The target is a DUF6334 family protein from Gammaproteobacteria.

Target sequence: MDVKLSELVESAGILEEVSSYGPQELPGEITQILLRFEHSSCVFCVIDDTDEICLKSFEEGSLLAERTSPTVFHKCIGNKLTWAWEMRNNQGYSDALKFEFSSGVSVELVVMASSIKQYLVSEL

Starting minibinder: PPPTPEQRHARRQQIELAKIIRRRALARGKQQEVEAYIEGLARRFAQIPEAADDFERHLAEADRFIASL

Folding the sequences together gives this model.
């Protein structure tokens, strides 16, 4: 089930917990990032056959991969999401997202080779 | 515009090749080097989709890379 980024920005509140996950048997793959906000939780997932990224609501019974990994979203705990962008590359794949938090910190997610790359974004 | 059939084929081949490389390199303990190699393949296939047509050549090259770790 898709979650709209606008609803996340408008209604989720403060980011409280974050974690990222990947399969135990394929080290180097980060396939899910879980964000727990004050009022909702969501998970960003790699779509297996296209390496696109989708956003799903996180509910009881949701399946998470076994291996946990560090996430740059830790820098955003305690802040609310203020802007979000969906990005489509020049070949038409929706494989990237950008987020800005109330602190001014921005995070970009890009799927590359079946793994979510995470970047802290700064002004030059 | 949406991906062309050639671009879709190259992306699927790249996804499959990455899985094979990660599995075959697992015992080497050189995760950073393996991921850098895989990212280079992904960029090449994105830029030149027809490069993915010779899947077996890329796999043989990857096996040589893994052996060098």

All structures here are modeled, and the binding effects estimated from them have not been tested by experiment.

## Mutant 1: positions 8 and 35

R8→P/E35→L is predicted to bind much more weakly than the parent, the best design so far, which here is the starting minibinder. Binder R8 only grazes target Y93 in the parent, and binder E35 rests on target G28. The mutant has no reliably modeled binding mode. Proline lacks a backbone NH and may disrupt helix 1, although the leucine could also contribute.

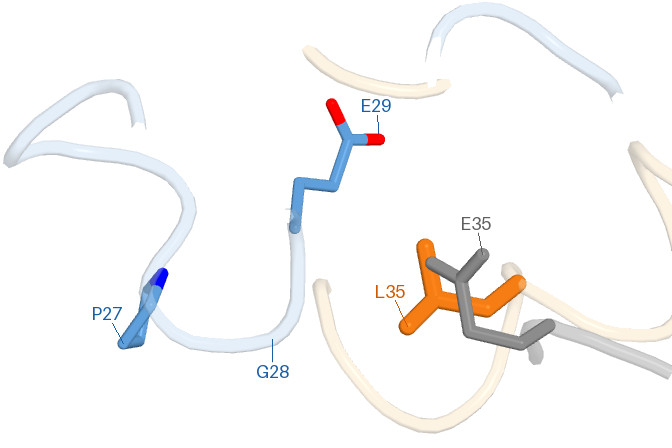
E35→L near target P27, G28 and E29, with the old side chain gray, the new one orange and target residues blue. In every panel, a dashed line is a polar contact in that particular model; a bond that most other predictions lack is treated as absent in the text.

## Mutant 2: positions 15 and 22

I15→L/R22→Q is predicted to destabilize the complex severely. The leucine keeps the packing on target T50 and D51 and adds D49. The shorter, neutral glutamine loses the arginine's salt bridge to target E29 and hydrogen bond to the target A113 backbone, while binder R11 parts from target D95. New salt bridges from binder K19 and R23 to target D48 and E25, respectively, apparently cannot compensate.

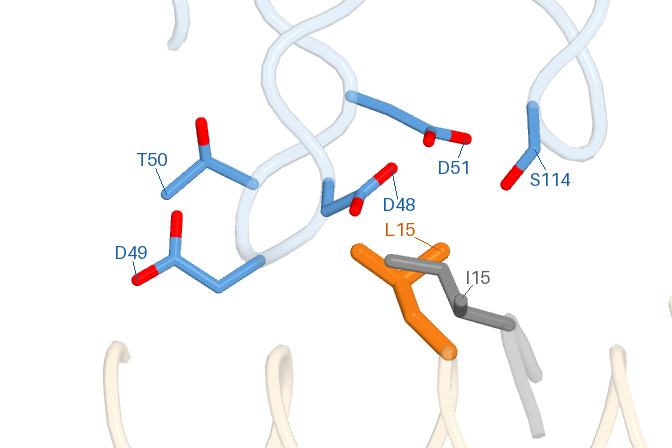
I15→L beside target D49, T50 and D51.

## Mutant 3: positions 8 and 11

Much weaker binding is predicted for R8→T/R11→T, which cannot be placed on the target with confidence. In the parent, binder R11 hydrogen-bonds to the backbone of target T50 and D51, packs against T50 and Y93, and pairs with D95. Threonine has neither the reach nor the charge for this, making position 11 the likelier source of the loss.

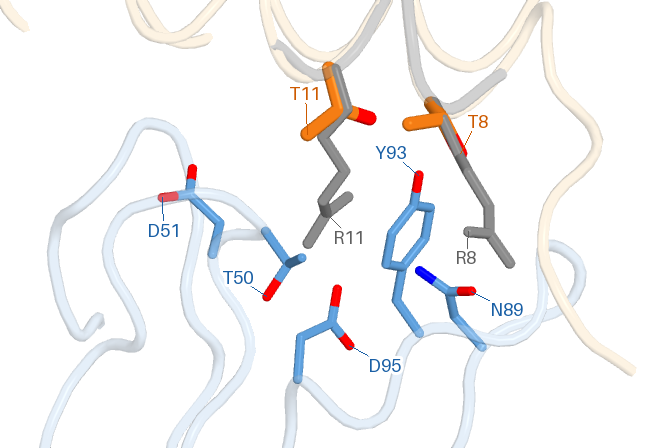
R8→T/R11→T overlaid on the parent's pose, near target T50, D51, Y93 and D95.

## Mutant 4: positions 3, 8 and 43

P3→V/R8→Y/R43→Y is predicted to destabilize the complex greatly. The parent's P3 lies against target G92 and Y93, and its R43 against target M112. Removing two arginines may lessen attraction to this acidic target, but the mutant's placement is too uncertain to show which mutation matters.

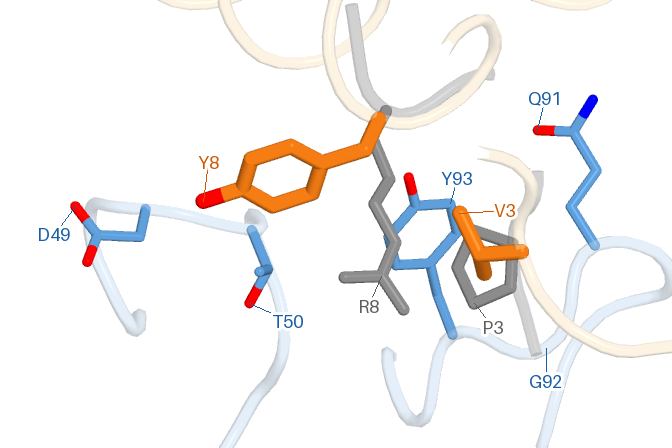
P3→V/R8→Y near target Q91, G92 and Y93.

## Mutant 5: positions 11, 22 and 42

With R11→Y/R22→W/A42→W, the binder is predicted to bind far more weakly, and no dependable pose emerges. Aromatic rings cannot reproduce the arginines' salt bridges to target D95 and E29. Tryptophan may also be too large at binder position 42, where alanine already brushes target M112 and A113.

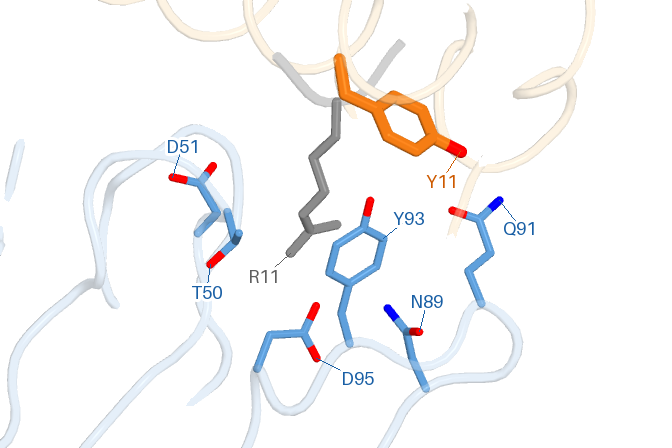
R11→Y superimposed on the parent's pose, near target T50, D51, Y93 and D95.

## Mutant 6: positions 2 and 36

P2→E/A36→G is predicted to bind more tightly and becomes the parent. Binder position 2 only skims target Q91 before and after, and position 36 makes no lasting contact. Binder Q31 and R43 actually lose their packing on target G28 and M112, so the contacts do not explain the gain.

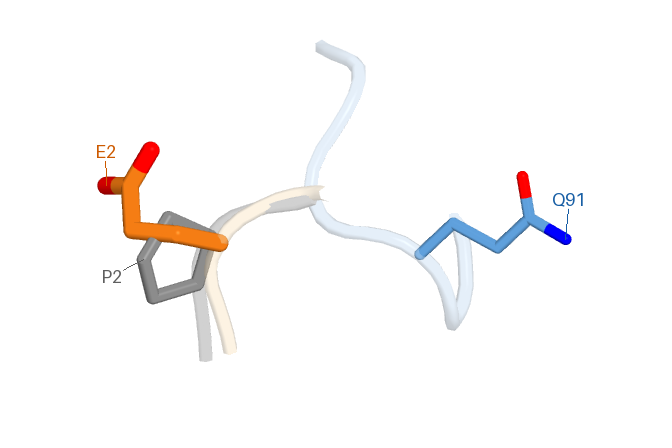
P2→E beside target Q91.

## Mutant 7: positions 14, 31 and 50

Q14→L/Q31→L/E50→S is predicted to stabilize the complex, and all three mutations are carried forward. Binder L14 packs on target A113 as the glutamine did, offering its methyl group a nonpolar partner. Binder L31 gains a light touch on target P27 and E29, while position 50 stays out of contact. Better hydrophobic matching and less negative charge are both plausible causes, and the three effects cannot be separated.

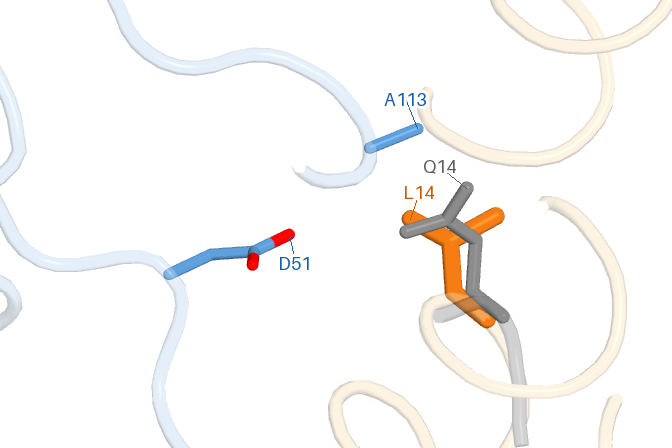
Q14→L near target D51 and A113.

## Mutant 8: positions 7, 22 and 39

Q7→Y/R22→N/E39→M is predicted to bind more weakly than the new parent. Binder Y7 keeps the packing on target Q91 and adds a hydrogen bond to target Y93 through backbone, and binder M39 packs more closely on target M112. The short asparagine, however, loses the arginine's bonds to target E29 and A113, a loss that probably outweighs these additions.

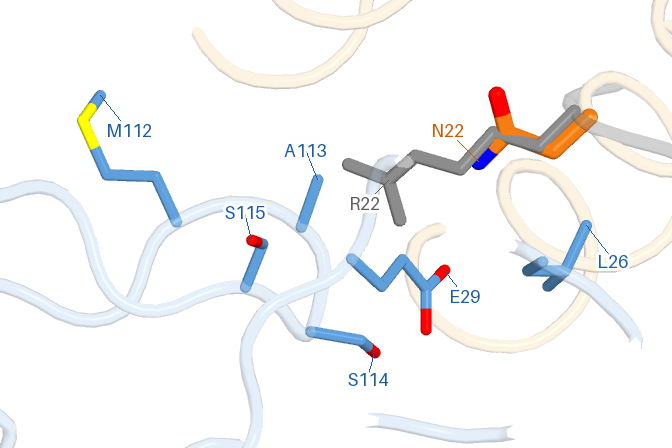
R22→N near target L26, E29 and A113.

## Mutant 9: positions 7 and 35

For Q7→K/E35→S, the prediction is a strongly destabilized complex. Lysine packs on target Q91 as glutamine did. The parent's E35 now sits between opposite charges, close to target E29 and paired with target K117, and serine reaches neither. Binder P3 also slips off target Q91, and binder L14 off target A113, so the penalty may extend beyond the lost salt bridge.

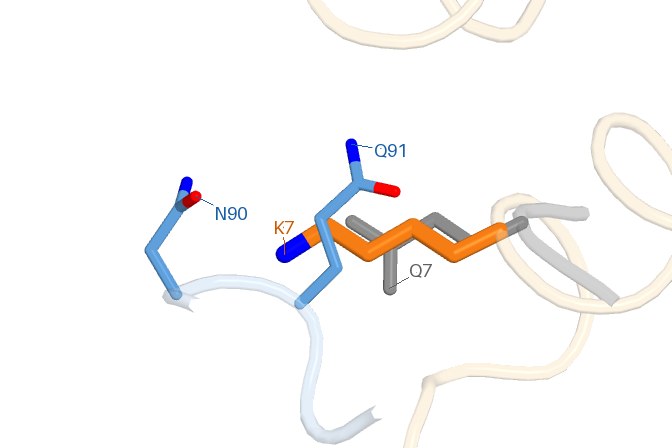
Q7→K beside target N90 and Q91.

## Mutant 10: positions 22 and 23

R22→H/R23→V is predicted to bind much more weakly. Binder H22 hydrogen-bonds to target E29 but gives up the salt bridge, the packing on target L26 and the bond to the target A113 backbone. Position 23 has only marginal contacts before and after. A hydrogen bond to the carboxylate thus seems a poor substitute for arginine's combined charge and reach.

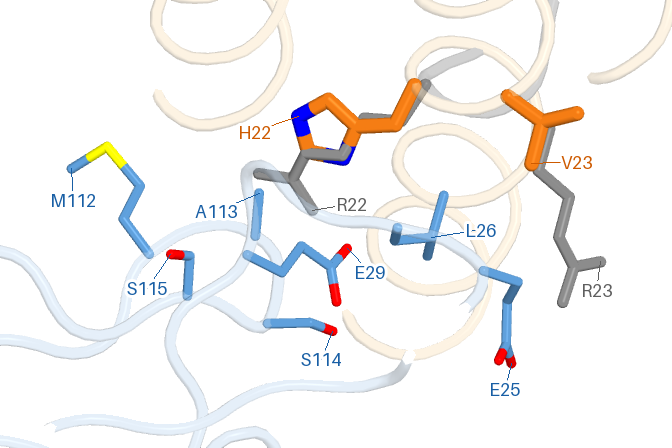
R22→H/R23→V near target E25, L26, E29 and A113.

## Mutant 11: positions 15, 23 and 46

I15→L/R23→Y/A46→F is predicted to destabilize the complex sharply. Locally, little seems amiss: binder L15 still packs on target D49, T50 and D51, binder F46 retains the backbone hydrogen bond to target Q91, and binder Y23 gains packing on target E25 and L26 and a hydrogen bond to E25. Elsewhere, binder R11 loses its bond to the target D51 backbone, and binder P3 and L14 lose some packing. The R11 bond also disappears in mutant 2, hinting that leucine at 15 alters how helix 1 sits.

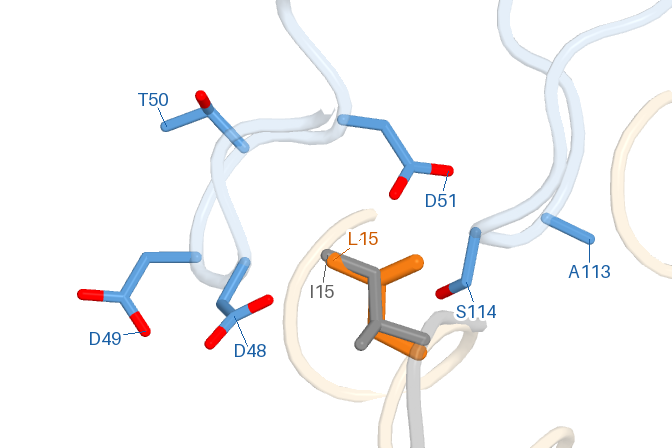
I15→L near target D49, T50, D51 and A113.

## Mutant 12: positions 32 and 56

Q32→D/E56→D is predicted to bind about as tightly as the parent, which is retained. Neither binder position, in helix 2 or helix 4, makes steady contact with the target before or after mutation, and the added negative charge has no evident cost.

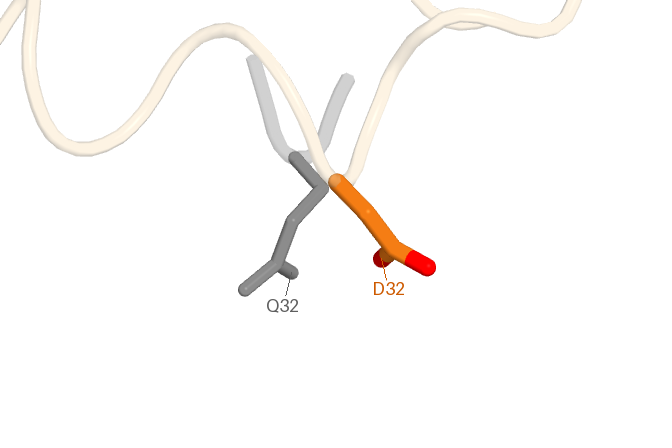
Q32→D, with no target residue close enough to show.

## Mutant 13: positions 11, 22 and 26

Far weaker binding is predicted for R11→W/R22→N/L26→F, and its position on the target is unresolved. Both arginines' salt bridges and bonds to the target backbone are at stake, which probably dominates the result. Little can therefore be learned about phenylalanine at binder position 26, where leucine packs on target P27.

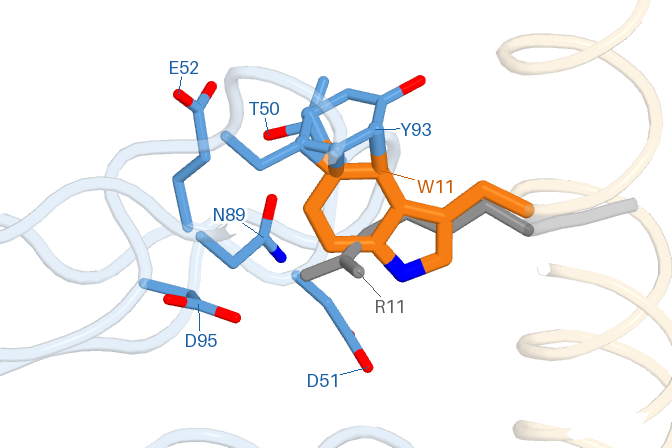
R11→W near target T50, D51, Y93 and D95.

## Mutant 14: positions 2, 23 and 35

E2→M/R23→K/E35→H leaves predicted binding essentially unchanged and is not adopted. Binder M2 and K23 keep their predecessors' glancing contacts, with target Q91 and with target E25 and L26, respectively. Binder H35 loses the salt bridge to target K117 but replaces a like-charge encounter with target E29 by a hydrogen bond. These effects may cancel, and the K117 bridge appears dispensable.

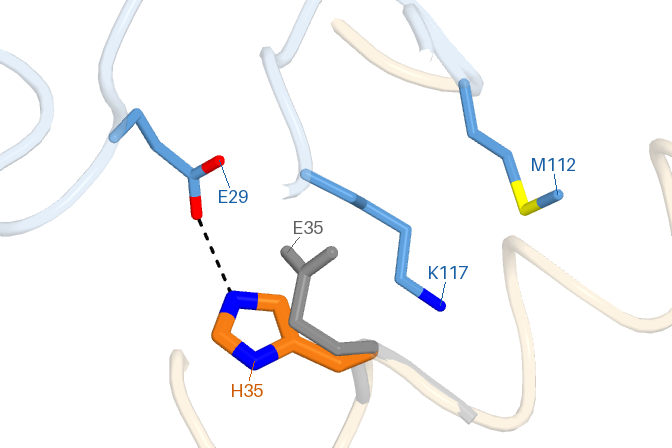
E35→H near target E29, M112 and K117.

## Mutant 15: positions 48 and 56

I48→Q/E56→D is predicted neither to stabilize nor to destabilize the complex appreciably. Binder loop position 48, like position 56, has no persistent target contact. Binder L14 loses its packing on target A113, suggesting that this loss alone does not explain the penalties in other mutants.

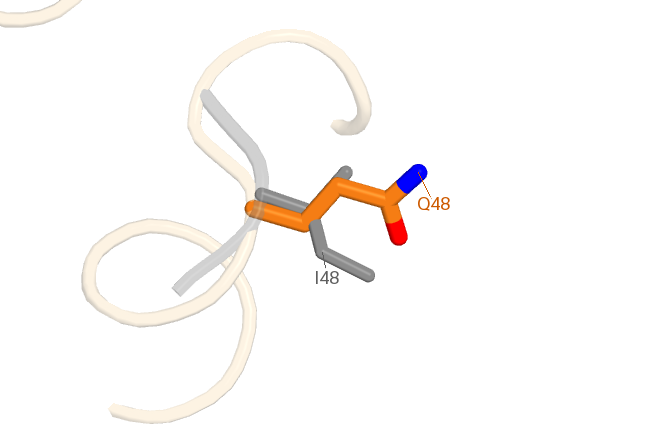
I48→Q, with no target residue in range.

## Mutant 16: positions 32 and 48

Q32→D/I48→Q is predicted to bind much as the parent does. Both binder sites remain clear of the target, in keeping with the tolerance of each mutation when paired with E56→D.

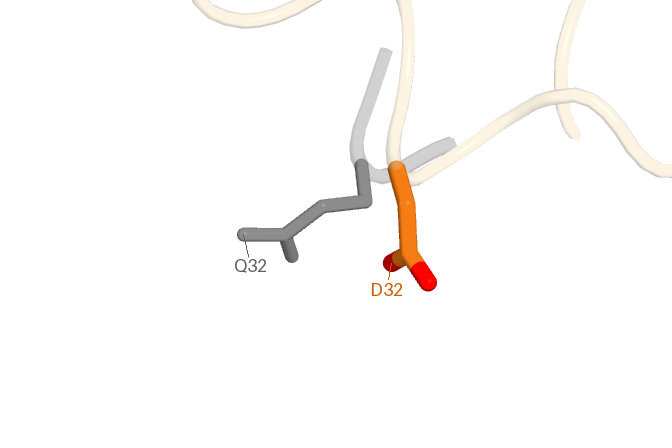
Q32→D, without any target residue near enough to draw.

## Mutant 17: positions 3, 12 and 35

P3→V/R12→H/E35→Q is predicted to destabilize the complex. Valine keeps the packing on target G92 and Y93 and forms a backbone-to-backbone hydrogen bond with target Q91, while binder P1 gains contact with target N90. Binder H12, however, loses the arginine's faint contact with target D49. Binder Q35 gives up the bridge to target K117 without the bond to E29 that histidine makes there, and these losses may outweigh the N-terminal gains.

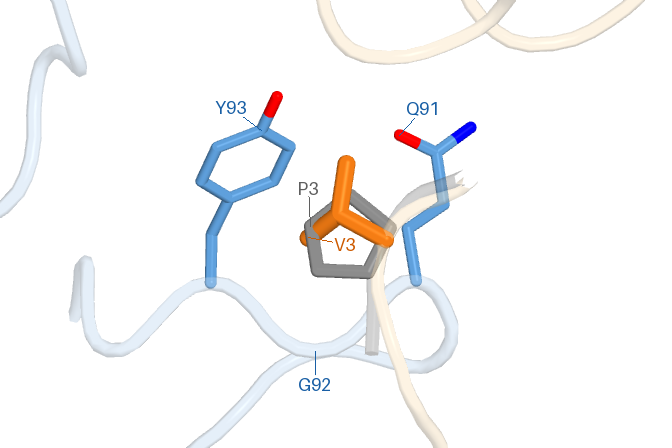
P3→V beside target Q91, G92 and Y93.

## Mutant 18: positions 33 and 44

No appreciable change in binding is predicted for E33→Q/R44→L, and the parent stays. Both binder positions lie in helix 2 without steady target contacts, and removing one charge of each sign preserves the net charge.

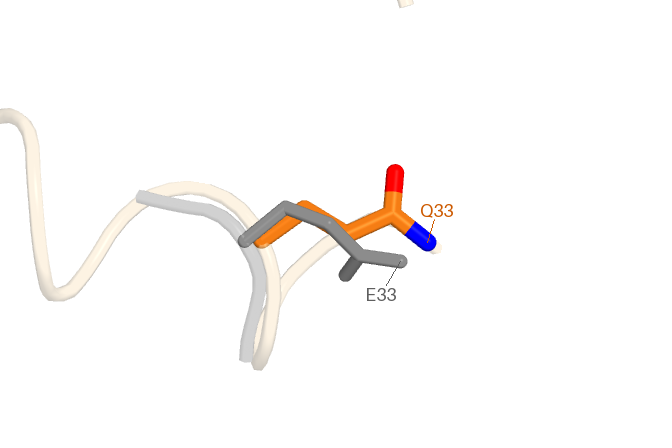
E33→Q, with no target residue close enough to appear.

## The resulting design

Mutant 7 is the best design overall. It carries P2→E/Q14→L/Q31→L/A36→G/E50→S and is predicted to bind more tightly than the starting minibinder, with a confidently modeled interface.

Final sequence: PEPTPEQRHARRQLIELAKIIRRRALARGKLQEVEGYIEGLARRFAQIPSAADDFERHLAEADRFIASL

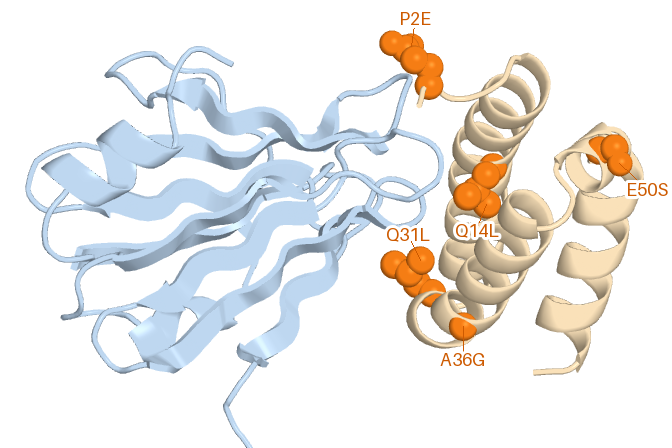
The final complex, with the target pale blue, the binder pale orange and side chains that differ from the start as orange spheres.

## What the target asks of a binder

The predictions favor long, positively charged side chains at binder positions 11 and 22 of helix 1. Each arginine pairs with a target carboxylate, D95 or E29, while hydrogen-bonding to target backbone, at T50 and D51 or at A113. Every mutant replacing either is predicted to bind more weakly, although all carry other mutations too.

Around these anchors, the models favor modestly sized nonpolar residues: binder P3 on target Q91 to Y93, binder I15 on target D49 to D51, binder L14 on target A113 and binder L26 on target P27. Binder Q7 and the backbone of binder A46 also engage target Q91. Position 35 appears to suit a polar side chain that can bond to target K117 or E29, as glutamate and histidine do, while positions 32, 33, 44, 48 and 56 tolerate the changes tried.

The predictions argue against short, neutral or aromatic replacements for the two anchoring arginines and against proline within helix 1. More tentatively, they disfavor leucine at 15 and replacing binder R8. Extra peripheral contacts do not make up for disturbed anchors in these models.